Client: My target is a jacalin-type lectin domain-containing protein from Chenopodium quinoa: MQAIEKHGSFGSNSPPNWNVILEERARIKEIIIHYGFIVDSIGFLLEDSNGRTTAKLFGGRGGACSKITLKPDEYITRISGRCGIYAHSYDHVIASLRIHTNLCEGGYGPYGLEKDVRHSCSFSTPDSGGDDGTIVKIYGRHDVNYLQSIGVCFNKVM

My starting design is a 73-residue minibinder: MTPFEREFRRLARQYNSYVAAIQAALRRGESEESKAIIKRNEKKLDEAFEKIKKLAKSKGLGSDSQKYQGLLQ

How does it sit on the target?

Consultant: The structures here are computed, so every binding effect is a prediction, not a measurement. From binder helices 1 and 2, Y15, L45, D46 and F49 gather around target H119, while I22, Q23, E42 and L45 meet target Y90. Binder D46 also pairs with target R118, and binder L26 rests on target S89. Further along the binder, Q66 and Q73 reach target C121 and N13, respectively.

Client: Taking that as the parent for the first round, is Y15H/Q69L an improvement?

Consultant: No, it's predicted to be a big step backward. Binder Y15 packs against and hydrogen-bonds to target H119, while Q69 only grazes target N13. The variant has no reliable pose, possibly because histidine lacks tyrosine's reach.

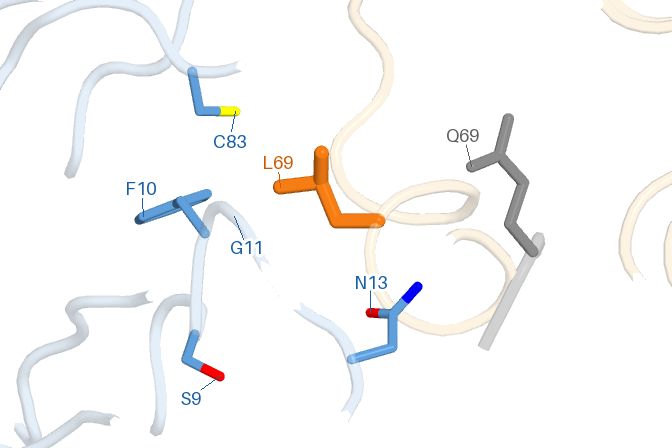
Q69L on the parent's pose near target F10 and N13, with the old side chain gray, the new one orange and target residues blue. In every panel, a dashed line is a polar contact in that particular model; some don't hold up in repeat predictions, and the text doesn't count them.

Client: Where does Y15S/E42W land relative to the parent?

Consultant: Far below it in the predictions, with no dependable placement. Serine removes the ring lying against target H119, and bulky tryptophan replaces a glutamate that hydrogen-bonds to target Y90. Either could be responsible.

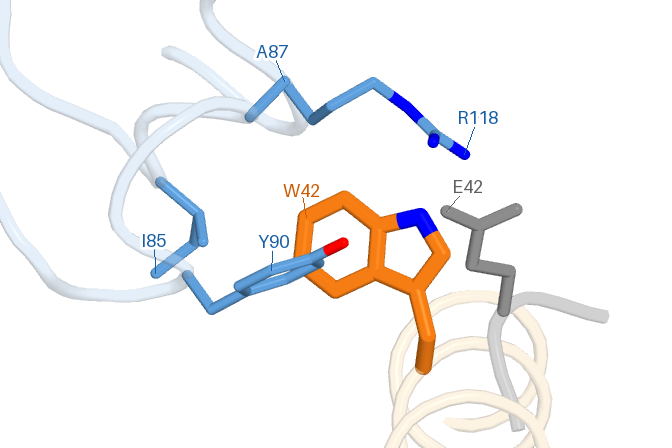
E42W beside target I85, A87, Y90 and R118.

Client: How should E42P/L45T/S63A be ranked?

Consultant: About level in predicted binding, so the parent stays. Binder P42 still packs against target Y90 without the hydrogen bond, and T45 only brushes target Y90 and H119, where leucine packs. A63, like serine, skims target C121. The lost contacts seem dispensable in this combination.

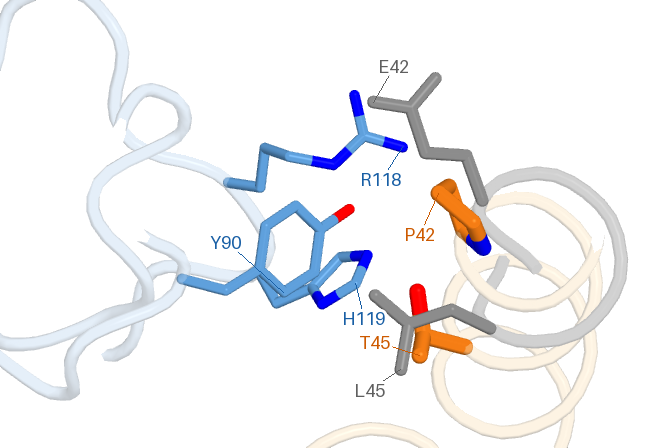
E42P and L45T with target Y90, R118 and H119.

Client: If the parent acquires Q23W/Q73T, which way would binding move?

Consultant: Sharply downward, the predictions say. Binder Q23 hydrogen-bonds to the backbone of target Y90, and Q73 lies against target N13. No clear pose emerges, so I can only infer that tryptophan is too bulky, threonine too short, or both.

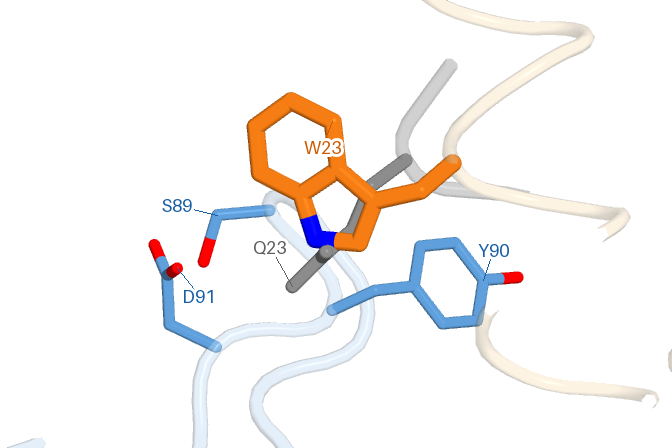
Q23W beside target S89, Y90 and D91.

Client: Does N16V/F49L improve on the parent?

Consultant: No, it's a large predicted setback, and its placement is uncertain. Binder N16 hardly meets target H92, whereas F49 packs against target H119. That makes the loss of the flat aromatic face my main suspect.

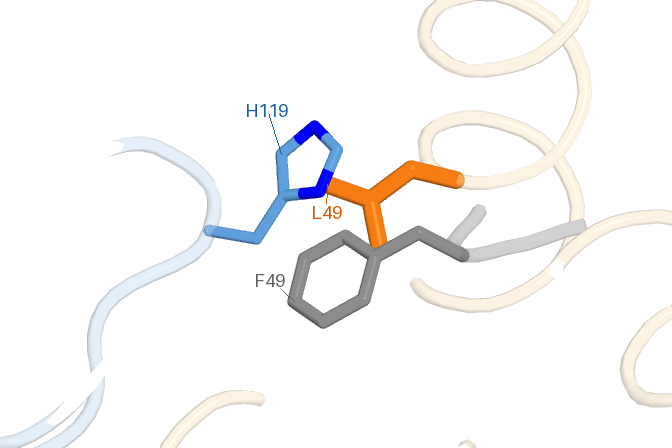
F49L next to target H119.

Client: Where does F49K/S63K land?

Consultant: Far below the parent, as modelled, without a trustworthy pose. Lysines replace the ring against target H119 and a small serine near target C121. Positive charge may be unwelcome so close to target R118.

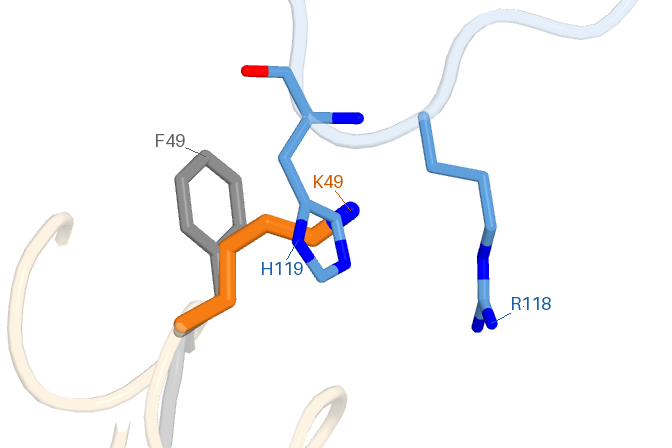
F49K on the parent's pose, with target R118 and H119.

Client: How does Y15V/F49Q rank?

Consultant: Far below the parent in predicted binding. Both binder rings that press on target H119 are gone, and no pose is convincing. A short valine and a polar glutamine probably cannot cradle the histidine as the rings do.

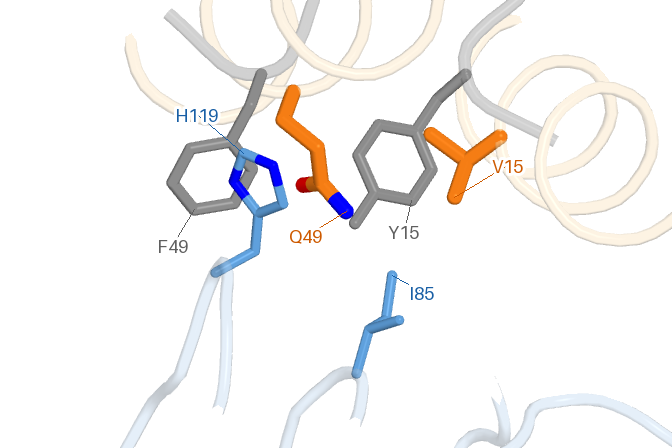
Y15V and F49Q with target I85 and H119.

Client: Which way would L26K/F49N move binding?

Consultant: A steep fall is expected. Binder L26 covers target S89, and F49 covers target H119. Swapping these nonpolar side chains for charged and polar ones may undo both contacts, though the pose is too uncertain to tell.

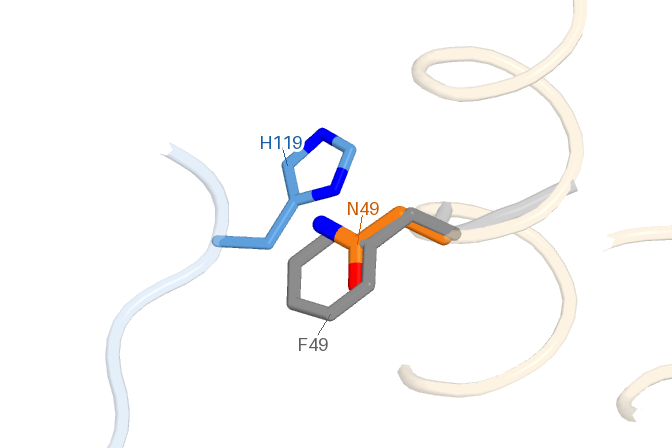
F49N on the parent's pose, beside target H119.

Client: Is L45Y/D46Q an improvement?

Consultant: No, it's a major predicted step backward, with no settled pose. Glutamine cannot keep binder D46's salt bridge to target R118, and tyrosine may crowd the space that L45 fills against target Y90 and H119.

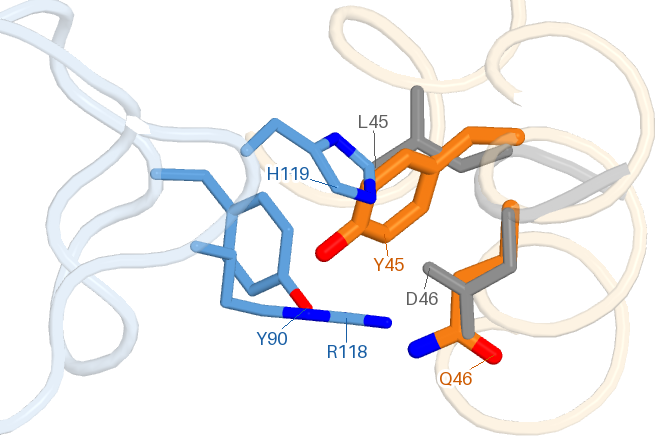
L45Y/D46Q on the parent's pose, with target Y90, R118 and H119.

Client: Where does V19I/G70K land?

Consultant: Above the parent in the predictions, so it becomes the new parent. Binder V19 only skims target Y90, but the larger isoleucine packs against target I85, a natural hydrophobic pairing. Binder position 70, without a steady partner as glycine, gains a backbone hydrogen bond to target N13, so lysine's charge need not be the reason. Either substitution could supply the gain.

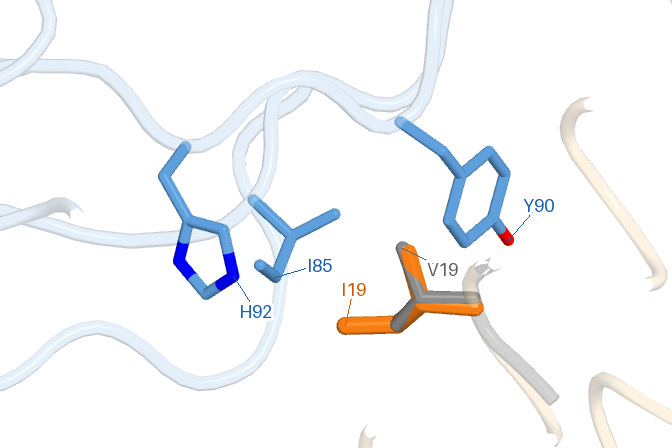
V19I among target I85, Y90 and H92.

Client: How should Y15F/L45V/K70F be ranked against this new parent?

Consultant: Far below it, by prediction, and it can't be placed reliably. F15 lacks the hydroxyl for bonding to target H119, V45 has less reach toward target Y90 and H119, and F70 alters the residue bonded to target N13. Their effects can't be separated.

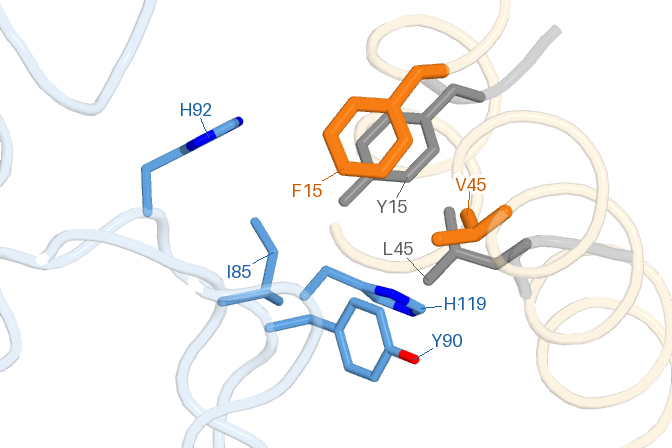
Y15F and L45V with target I85, Y90, H92 and H119.

Client: Suppose the parent acquires Y15L/K70T. Where does binding go?

Consultant: Far downward, as computed. Binder L15 loses tyrosine's hold on target H119, and T70 trades the bond to target N13 for a glancing touch on target G8. Binder I19 shifts from target I85 to H92, and binder L45 leaves target H119. New hydrogen bonds from binder Q73 to target S9 apparently don't compensate.

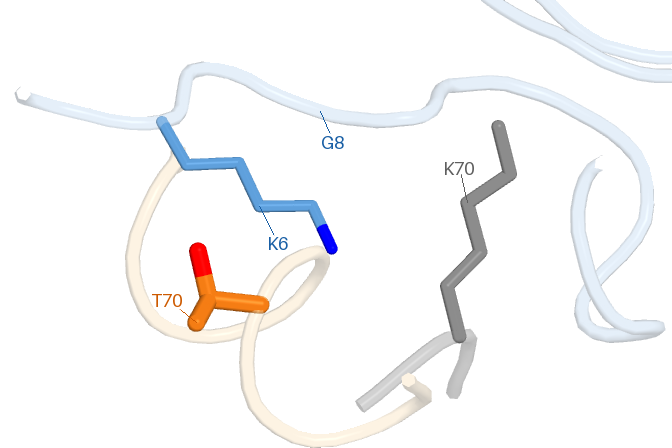
K70T near target K6 and G8, with the parent laid onto the new pose.

Client: Is L45D/Q73A an improvement?

Consultant: No, it's a predicted step backward. Binder D45 gains a salt bridge to target R118 and a hydrogen bond to target Y90, and A73 still meets target N13. However, binder E42 loses its own bond to that tyrosine, and binder L26 leaves target S89. A carboxylate in leucine's place may cost more in desolvation than it recovers.

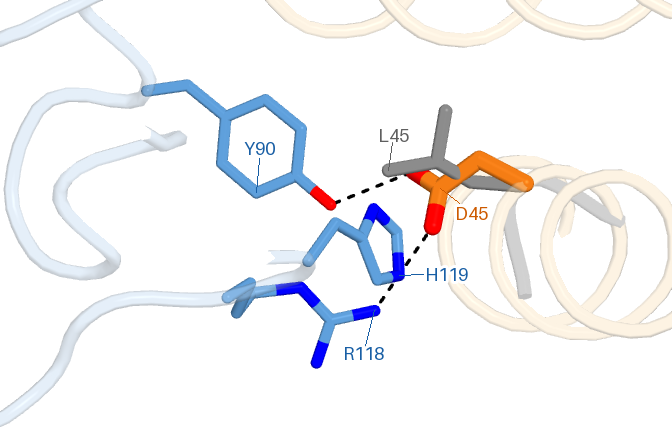
L45D with target Y90, R118 and H119.

Client: Where does L26E/L45Y/Q66F land?

Consultant: Far below the parent in the modelling, with no credible pose. Glutamate puts charge where leucine meets target S89, and tyrosine again adds bulk by target Y90 and H119. Binder Q66 has no steady contact in this parent, so I suspect the other two more.

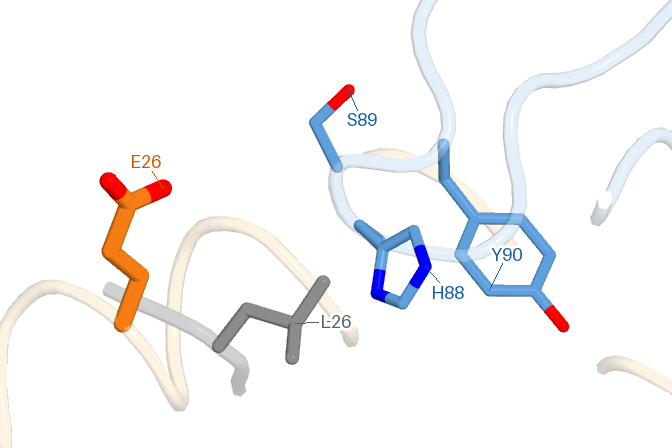
L26E on the parent's pose, near target H88, S89 and Y90.

Client: How does Q23K/L26M/G62E rank?

Consultant: Above the parent in predicted binding, and all three carry forward. Binder K23 exchanges glutamine's bond to the backbone of target Y90 for packing on that residue and a salt bridge with target D91. Flexible M26 extends leucine's contact from target S89 to H88 and Y90 as well. Binder E62, like glycine, has no steady partner. Elsewhere, binder Q66 and Q69 settle against target F10 and C121, respectively. The helix 1 changes look the likeliest contributors, though neither is isolated.

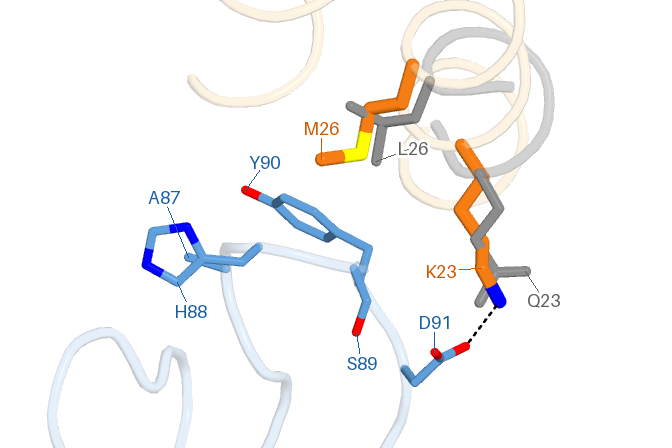
Q23K and L26M along target H88, S89, Y90 and D91.

Client: Which way would binding move with I22L/Q73S?

Consultant: Downward, according to the predictions. Binder L22 keeps isoleucine's packing on target Y90. Binder Q73 now hydrogen-bonds to the target backbone at G11 and N13 and rests on target S12, N13 and H92, but serine retains only the packing on target N13. It is probably too short.

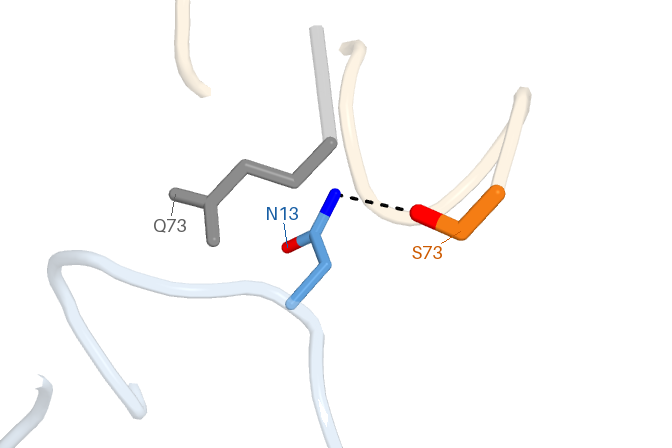
Q73S beside target N13, with the parent laid onto the new pose.

Client: Does M26A/F49V/Q69M improve things?

Consultant: No, a large loss is predicted, and the pose is unresolved. Alanine lacks methionine's reach across target H88 to Y90, and valine removes the ring against target H119. M69 also lacks the amide with which Q69 bonds to that histidine's backbone. All three may contribute.

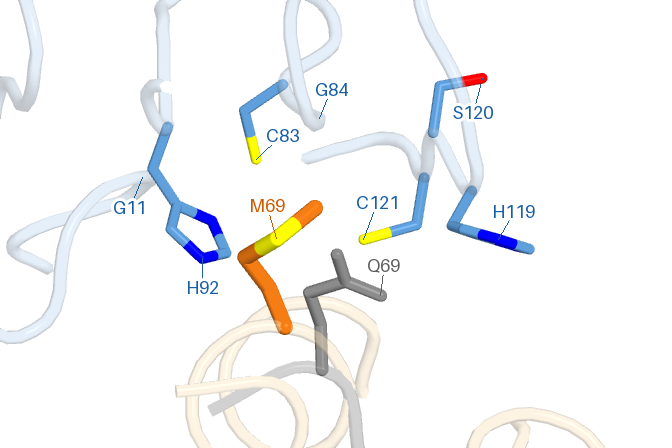
Q69M near target H92, H119, S120 and C121.

Client: Where does S58T/Q66P land?

Consultant: Above the parent, as predicted, and both substitutions are kept. Binder Q66 packs against target F10, whereas proline meets both target F10 and F123. Its compact nonpolar ring plausibly suits that aromatic patch. Binder position 58 has no steady contact either way, though an indirect effect is possible.

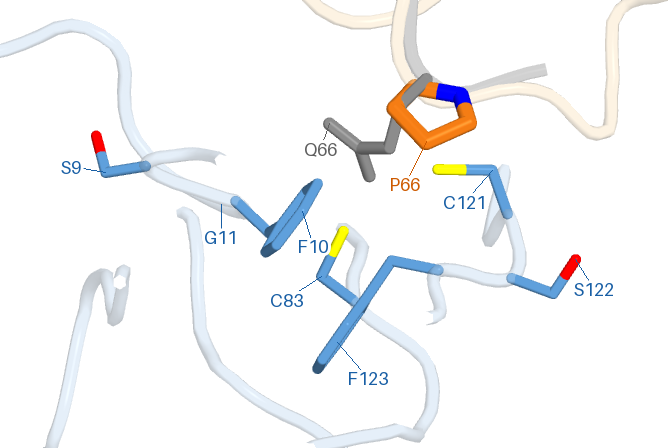
Q66P with target F10, C121, S122 and F123.

Client: How should F49W/S63A be ranked?

Consultant: Far below the parent in predicted binding. Binder W49 still packs against target H119, but A63 loses serine's faint touch on target S120 and C121, and binder D64 loses a hydrogen bond to target S122. S63A is tolerated in the third round's combination, so I suspect tryptophan's bulk, although the contacts don't fully explain so large a drop.

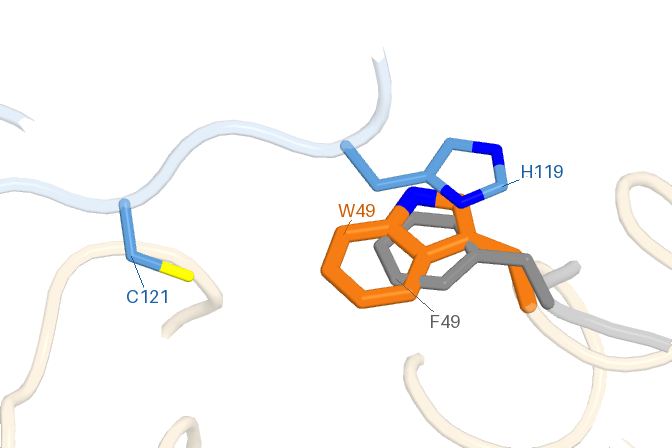
F49W with target H119 and C121.

Client: Which design comes out best overall?

Consultant: The one carrying V19I/Q23K/L26M/S58T/G62E/Q66P/G70K, which has a confidently modelled interface and is predicted to bind far better than the start: MTPFEREFRRLARQYNSYIAAIKAAMRRGESEESKAIIKRNEKKLDEAFEKIKKLAKTKGLESDSPKYQKLLQ

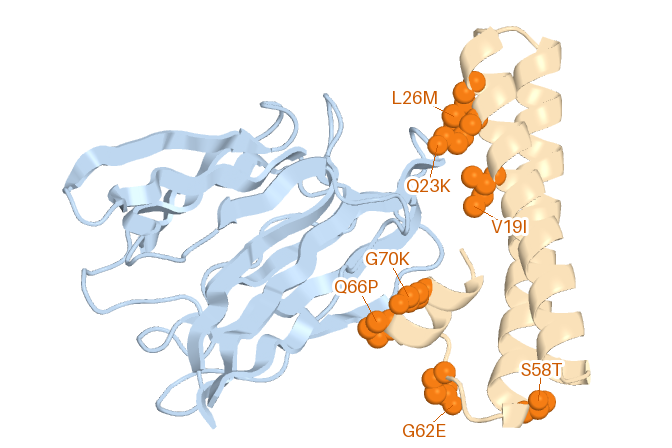
The final complex, with the target pale blue, the binder pale orange and side chains that differ from the start as orange spheres.

Client: So what does this target want from a binder?

Consultant: The predictions favor enclosing target H119 with binder Y15, F49 and a medium-sized nonpolar L45, while an acidic D46 pairs with target R118. Around target Y90, they favor binder I22 for packing, a flexible M26, and a positive K23 facing target D91, with a hydrophobic I19 against target I85. Binder E42's hydrogen bond seems less essential.

At the other end, they favor a compact binder P66 against target F10 and F123, and an acidic D64 engaging target R82 and S122. Binder Q69 and Q73 offer long amide side chains to the target backbone, and K70 adds a backbone hydrogen bond to target N13.

They argue against replacing binder Y15 or F49, since every variant that does so fares far worse, even with another aromatic ring. Bulk or charge at binder position 45 and shortening at 73 also look unfavorable. Because the substitutions always come in groups, each of these preferences remains an inference.